# Side-chain swaps in a minibinder against a DUF1934 protein

Target, a DUF1934 domain-containing protein from Bacillota: MKIPIDIKIDSERIYSELGFRNGEEVPAPETSSMRFNGFMKKTKQGIQVEYSEIGESGKKSSVTTINTFGDNRIVSVNRIGQLNSHMVFEEGKCHTCIYDTGFFPMHLRVCTKGLTNNLSLQGGKIDIDYSVEIVGNLAEKNKLSVSVSPDKSIIIS

Starting minibinder, 88 residues: RHPLRLERRFRGEDDDVVIKIRYLLLPSEKAESEADRVGVIIFKLIRHGRDSLAFPLPVPGDLSPEEIRRIAEEFLEKIAEKYGLVEE

Predicted starting complex, target first:
């Protein structure tokens, strides 16, 4: 059974480079906010959320699948399409991600500093505070928020 | 420091695409010289004003600003070819 959902993705990325403000160097965070329609279903290990992004020709450019595990303690985010990645988030742990740009694969080390996840079949929110290392060096810090709301206008059993 | 911030506009099949380029010289506690450090050129491909793809490209940490720009422009052409983009 798939439950139609409205998904809001908010992210804040802070790269290792510095910007300038009032003559002083400061971190230059980048933020984004995106909304998608997708589906949510129960799995044996938790909940799966899936949504698609549409490319320039009107065809799907990528499919993102978010799975929860271990009573909401572990979250995976899988993206397949123009760029392939599979990231695993577990508070206090680091996991290797193979990040495939289509030009060459890269090994990223994804370290989760904080994870809050109250997602249920009634919706909810996943908040992830993590860092990414490239070639053993810190490249960016990210805050990711995934908000899921069931779409009341369409109910599929 | 080698701040590189470029923004290039393209036309795709159905929409406008912007590619933002920046350079990071990664911090390293173990590096004794810039030759031992790692830089990363980051290309962000943005469709309809939203982030859609990010392409990190590692480079040597001791490149000049001119070398970094040349590498970035060469790789930008590969990205544009891969996604069928024509620069405006």
């Amino acid at each position: 059974m798939k439950i139609p959902i409205d998904i809001k993705i908010d992210s804040e990325r802070i790269y290792s480079e510095l910007g300038f403000r009032n003559g002083e160097e400061v971190p230059a965070p980048e933020t984004s906010s995106m909304r998608f329609n997708g589906f949510m279903k129960k799995t044996k290990q938790g909940i799966q959320v899936e949504y698609s992004e549409i490319g320039e020709s009107g065809k799907k450019s990528s499919v993102t699948t978010i799975n929860t595990f271990g009573d909401n303690r572990i979250v995976s985010v899988n993206r397949i399409g123009q760029l392939n990645s599979h990231m695993v988030f577990e508070e206090g742990k680091c996991h290797t991600c193979i990040y495939d740009t289509g030009f060459f694969p890269m090994h990223l080390r994804v370290c989760t500093k904080g994870l809050t996840n109250n997602l249920s079949l009634q919706g909810g929110k996943i908040d992830i505070d993590y860092s990414v290392e490239i070639v053993g060096n810190l490249a960016e810090k990210n805050k990711l928020s995934v908000s899921v709301s069931p779409d009341k206008s369409i109910i599929i059993s | 420091r080698h701040p590189l911030r470029l923004e290039r506009r393209f036309r795709g099949e159905d929409d406008d695409v912007v590619i933002k380029i920046r350079y990071l010289l990664l911090p390293s506690e173990k590096a004794e010289s810039e030759a031992d450090r790692v830089g990363v050129i980051i290309f962000k491909l943005i469709r309809h004003g939203r982030d859609s793809l990010a392409f990190p490209l590692p480079v040597p940490g001791d490149l000049s600003p001119e070398e970094i720009r040349r590498i970035a422009e060469e790789f930008l052409e590969k990205i544009a070819e891969k996604y069928g983009l024509v620069e405006e």

The site spanned several target strands and their neighbouring loops. It offered a polar area around Arg13, Tyr15, Glu17 and Glu30, and a hydrophobic area that included Tyr99, Phe103, Phe104 and Met106. The starting binder met it with four strands, a helix and several loops.

All structures and binding outcomes here came from computation, and none was measured. Each step applied one or two swaps to the parent sequence, meaning the best design up to that point.

## Step 1: R5V+R47L

R5V+R47L made the design less likely to bind, by the model. Binder Arg5, on strand 1, had formed a salt bridge with target Glu17, while binder Arg47, in a loop, had only grazed target Gln82. The variant could not be placed reliably on the target. Valine cannot form a salt bridge, which may explain the loss, but neither swap was tested alone. Both were dropped.

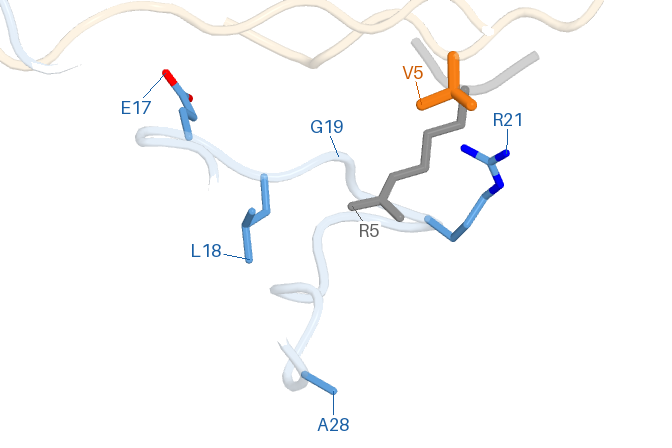
R5V, with the old side chain in gray, the new one in orange, and target Glu17, Leu18, Gly19, Arg21 and Ala28 in blue. In every panel, a dashed line is a polar contact in that particular model; a bond that most other predictions lack is treated as absent in the text.

## Step 2: R50Q

With R50Q, the predicted chance of binding stayed about the same. Binder loop residue Arg50 had lightly touched target Met34, and glutamine brushed both Met34 and Ile54. In this pose, removing the positive charge apparently cost little. The parent sequence was retained.

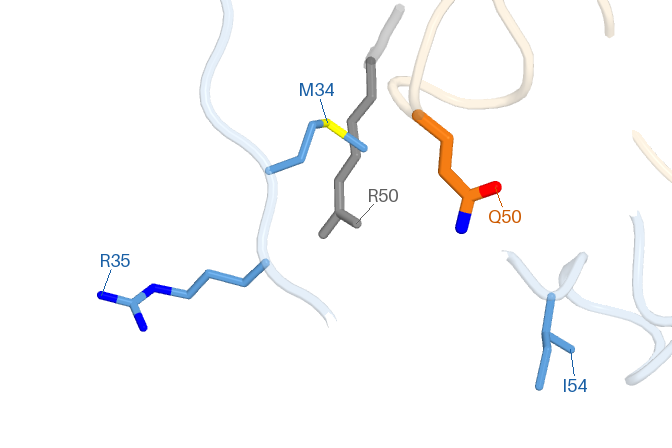
R50Q beside target Met34, Arg35 and Ile54.

## Step 3: E13S+L24I

The model rated E13S+L24I about as likely to bind as the parent sequence. Binder position 13, in a loop, had no consistent target contact with either side chain. On binder strand 2, Leu24 had rested against target Tyr15 and Glu17, whereas isoleucine kept only Tyr15. A similarly sized aliphatic group against that ring may have been enough. Neither swap was kept.

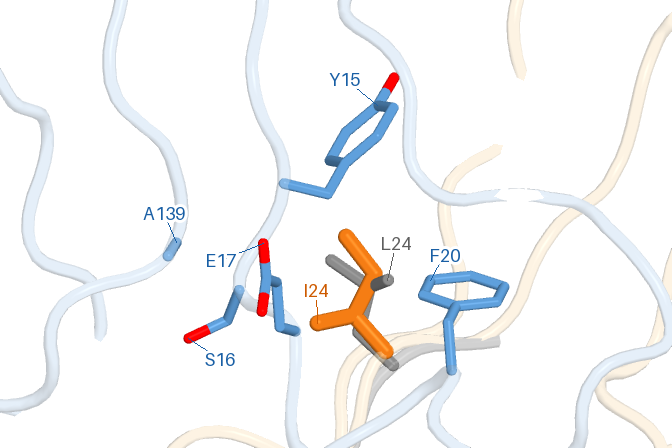
L24I with target Tyr15, Ser16, Glu17, Phe20 and Ala139.

## Step 4: D51Q+A54R

D51Q+A54R gave a design that was more likely to bind, by the model. On binder strand 4, Ala54 had offered only a backbone hydrogen bond to target Tyr99. Arginine kept that bond, added a hydrogen bond to target Tyr15 and formed a salt bridge with target Glu140. It also lay against target Arg13, despite their like charges.

In the binder's loop, position 51 traded a faint contact with target Met34 for one with target Glu53. Elsewhere, binder Glu13 gained a hydrogen bond to target Ser57. Arginine's long reach to polar partners was a plausible source of the gain, although the swaps were not separated. Both entered the parent sequence.

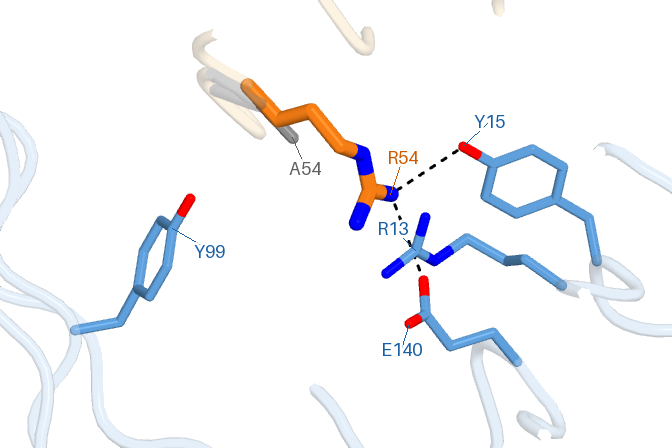
A54R among target Arg13, Tyr15, Tyr99 and Glu140.

## Step 5: H2R

H2R left the modelled likelihood of binding essentially unchanged. His2, in the binder's N-terminal loop, had skimmed target Leu18, and arginine found no lasting partner. The position seemed peripheral, and the swap was not adopted.

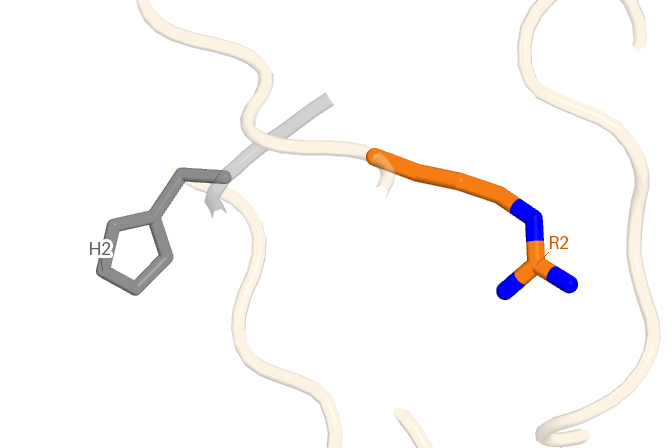
H2R, with the old binder overlaid on the new pose and no target residue near enough to draw.

## Step 6: K78V

After K78V, the design was far less likely to bind, by the model. Lys78, on the binder's helix, had made only marginal contact with target Phe103, yet the variant had no dependable pose. So small a contact did not explain the drop. Valine branches close to the backbone and suits helices poorly, so it may have disturbed the binder's fold. Lys78 stayed.

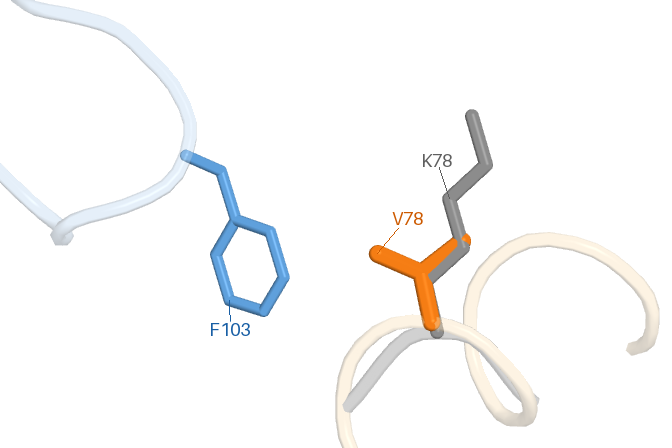
K78V near target Phe103, with the variant overlaid on the earlier pose.

## Step 7: K82T

The model judged K82T much less likely to bind. Binder Lys82, one helical turn beyond Lys78, had lain against target Phe103, and the threonine variant could not be positioned with confidence. Lysine's long hydrocarbon stem can cover an aromatic ring. Threonine is shorter and less favorable in a helix, and either difference could have mattered. The swap was discarded.

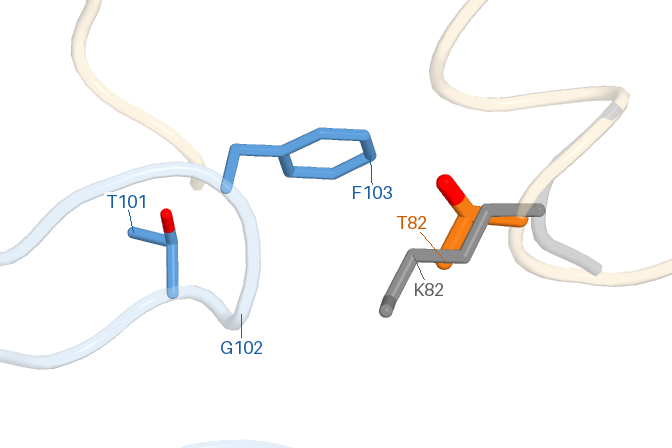
K82T overlaid on the earlier pose, with target Thr101, Gly102 and Phe103.

## Step 8: L26Y+P58A

L26Y+P58A lowered the predicted likelihood of binding. Binder loop residue Leu26 had contacted target Asn137 and Ala139, and tyrosine kept both while adding Gly19. On binder strand 4, Pro58 had nestled against target Phe104, Met106 and Val135, but alanine scarcely reached Met106.

The pose shifted, and binder Glu13 lost its hydrogen bond to target Ser57. Reduced hydrophobic packing at position 58 was one possible cause, and the bulkier ring at 26 was another. The parent sequence did not change.

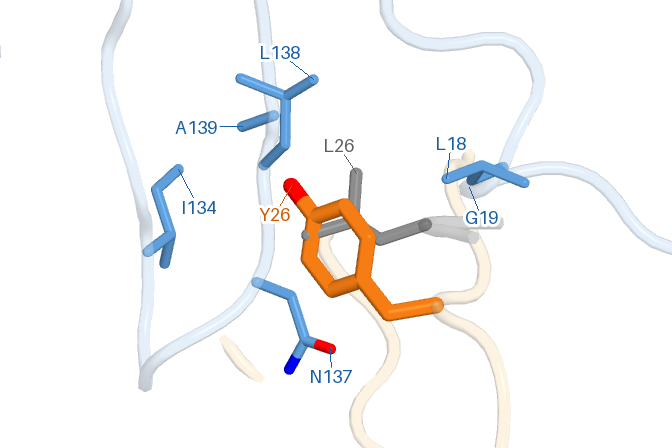
L26Y with target Leu18, Gly19, Ile134, Asn137, Leu138 and Ala139.

## Step 9: Q51F

Q51F was less likely to bind than the parent sequence, by the model. Binder Gln51 had just reached target Glu53, while phenylalanine made no stable contact. Binder Glu13 also lost its contacts with target Glu56 and Ser57. The swap seemed to leave a large hydrophobic ring without a target partner, and it was rejected.

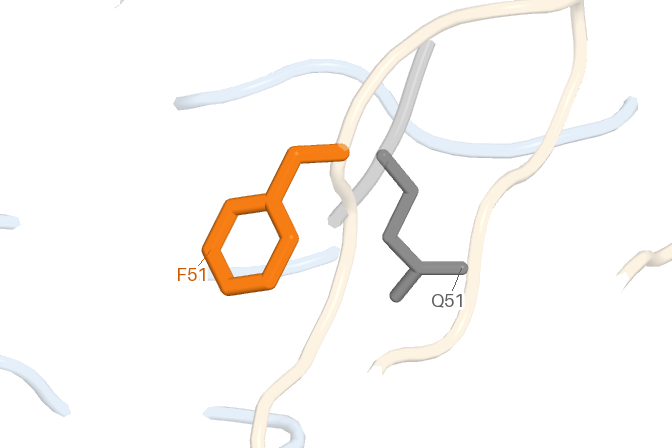
Q51F, with the old binder superposed on the new pose and no target residue within drawing range.

## Step 10: D14Q

D14Q made little difference to the computed chance of binding. Binder loop residue Asp14 had hydrogen-bonded to the backbone of target Ser57. Glutamine held no persistent contact, though binder Arg47 now met target Gly55. The lost bond may have been minor or offset by that contact. Asp14 was retained.

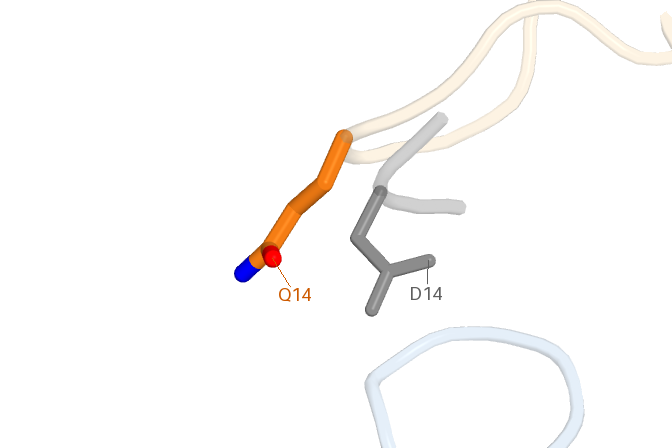
D14Q, with the old binder placed on the new pose and no target residue close enough to show.

## Step 11: L26F

By the model, L26F left the design far less likely to bind. Binder Leu26 had fitted against target Asn137 and Ala139, and no trustworthy pose emerged with phenylalanine. Together with step 8, this suggested that the spot suited leucine better than a rigid aromatic ring. The contacts did not show why the tyrosine-containing variant had suffered less. Leucine stayed.

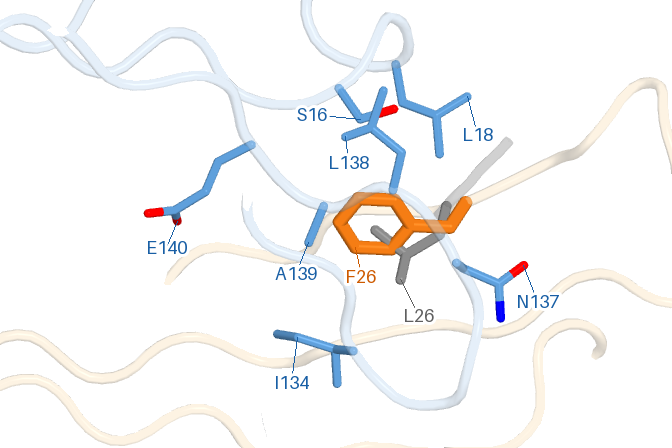
L26F overlaid on the earlier pose, with target Ser16, Leu18, Ile134, Asn137, Leu138, Ala139 and Glu140.

## Step 12: F55I

With F55I, the design became more likely to bind, by the model. On binder strand 4, Phe55 had packed against target Leu83, Thr101 and Phe103, and isoleucine retained the last two. Binder Arg50 now lay against target Glu53 and hydrogen-bonded to target Ser61. Meanwhile, binder Glu13 lost its contacts with target Glu56 and Ser57, and binder Arg47 approached the like charge of target Arg79.

Isoleucine is smaller, still hydrophobic and well suited to strands, so it may have let the adjoining binder loop settle closer to the target. F55I joined the parent sequence.

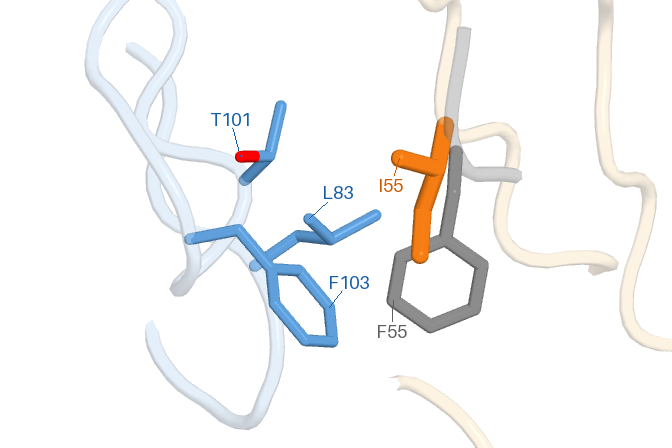
F55I against target Leu83, Thr101 and Phe103.

## Step 13: Q51E

Q51E made binding less likely in the model. By now, binder Gln51 sat against target Met34, Phe36 and Glu53, with a hydrogen bond to target Tyr51 and backbone hydrogen bonds to target Glu53 and Arg79. Glutamate gave these up for a salt bridge with target Arg13, close to the negative charge of target Glu30. A neutral amide, able both to donate and to accept hydrogen bonds, probably suited this partly acidic area better. Gln51 was kept.

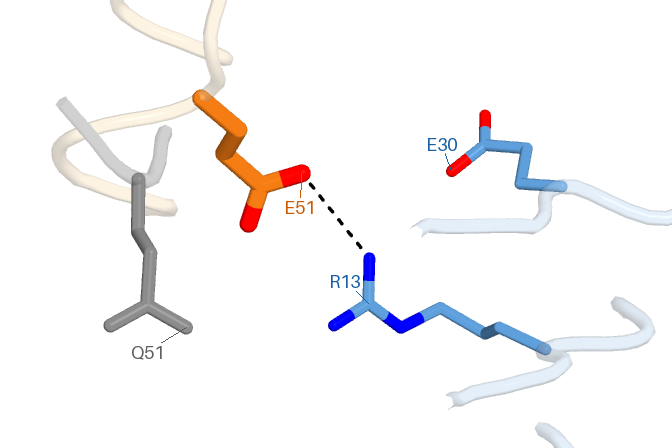
Q51E with target Arg13 and Glu30, the old binder overlaid on the new pose.

## Step 14: R50Q+P58I

R50Q+P58I was predicted to be far less likely to bind. Binder Arg50 had contacted target Glu53, Gly55 and Ser61, hydrogen-bonding to the last, while binder Pro58 had rested on target Met106. The variant's placement was too uncertain to assign new contacts. Losing arginine's reach, proline's rigid ring or both could have been responsible. Neither swap was carried forward.

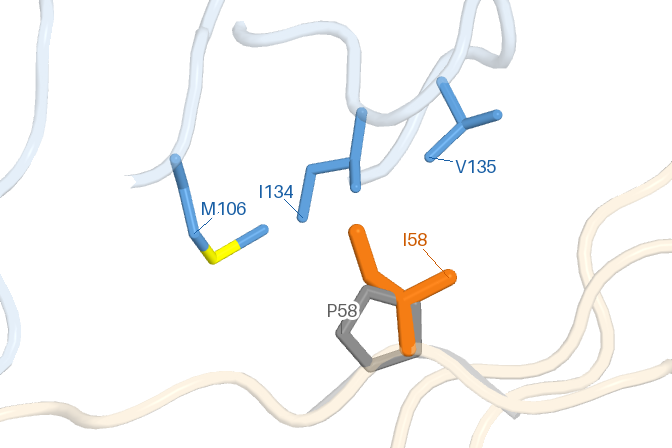
P58I overlaid on the earlier pose, with target Met106, Ile134 and Val135.

## Step 15: R37W

The R37W variant was less likely to bind, by the model. Binder loop residue Arg37 had leaned on target Leu18, whereas tryptophan met target Arg21. New hydrogen bonds appeared elsewhere, including a backbone pairing between binder Leu25 and target Gly19. However, binder Leu24 and Pro27 lost their packing against target Glu17 and Ser16, respectively. These mixed changes did not clearly explain the result. The swap was dropped.

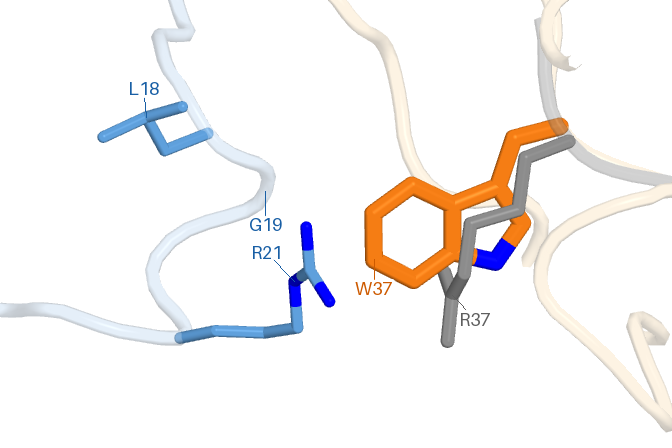
R37W beside target Leu18, Gly19 and Arg21.

## Step 16: L53E

The model found L53E more likely to bind. On binder strand 4, Leu53 had touched target Gln82 and Leu83. Glutamate kept the Leu83 contact and formed a salt bridge with target Arg79. That arginine also gained a hydrogen bond with binder Gln51 and was no longer close to binder Arg47. An acidic partner probably suited this positive spot better than leucine had. L53E became part of the parent sequence.

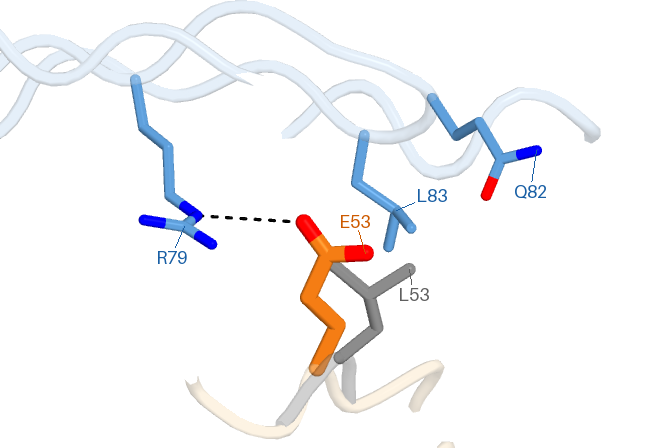
L53E with target Arg79, Gln82 and Leu83.

## Step 17: R50Q

On this parent sequence, R50Q made the design far less likely to bind, by the model. Binder Arg50 had lain against target Glu53 and Ser61 and hydrogen-bonded to the serine, but glutamine held no lasting contact. Binder Gln51 lost its hydrogen bond to target Arg79, and binder Arg54 switched its salt bridge from target Glu30 to Glu140.

The same swap had been neutral in step 2, when Arg50 hardly reached the target. Its cost thus appeared to depend on how closely the loop was engaged. Arg50 remained.

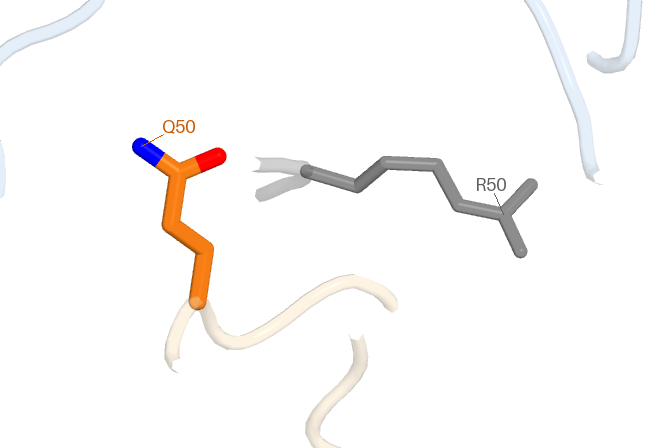
R50Q, with the old binder overlaid on the new pose and no target residue near enough to include.

## The final design

The best design carried D51Q+L53E+A54R+F55I. By the model, it was far more likely to bind than the start, and its interface was predicted with confidence.

Final sequence: RHPLRLERRFRGEDDDVVIKIRYLLLPSEKAESEADRVGVIIFKLIRHGRQSERIPLPVPGDLSPEEIRRIAEEFLEKIAEKYGLVEE

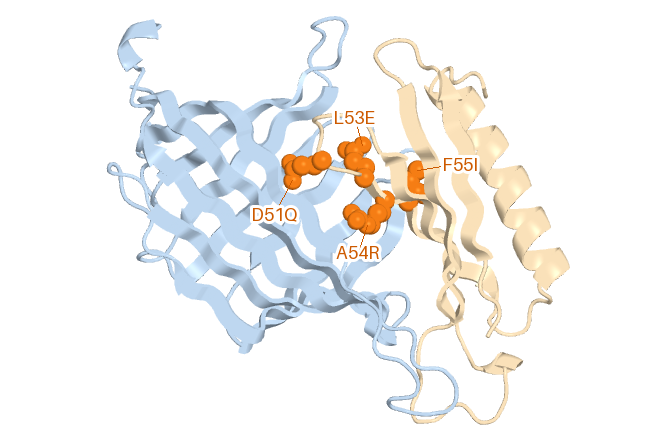
The whole final complex, with the target in pale blue, the binder in pale orange and side chains that differ from the start as orange spheres.

## What the target wanted from a binder

The predictions favored polar side chains where the binder's loop ran into strand 4. Binder Arg50 reached target Glu53 and Ser61, and a neutral amide at binder position 51 bonded to target Tyr51 and Arg79. An acid at binder position 53 paired with that same arginine. Binder Arg54, never tested alone, engaged target Tyr15 and Glu30 while keeping the backbone bond to Tyr99.

Further along, they favored hydrophobic cover. Binder Ile55, preferred over phenylalanine, joined Pro56, Leu57 and Pro58 over the target's surface from Tyr99 to Met106. From the binder's helix, Phe75, Ile79 and Lys82 surrounded target Phe103. Binder Leu24 and Ile42 met target Tyr15, and binder Leu26 fitted against target Asn137 and Ala139.

The predictions argued against short, branched replacements for binder Lys78 and Lys82, aromatic rings at binder positions 26, 37 and 51, glutamate at 51, and glutamine at 50 once that loop was engaged. Replacing binder Arg5, Arg47 or Pro58 was also disfavored, though only in paired swaps that left the individual costs unresolved.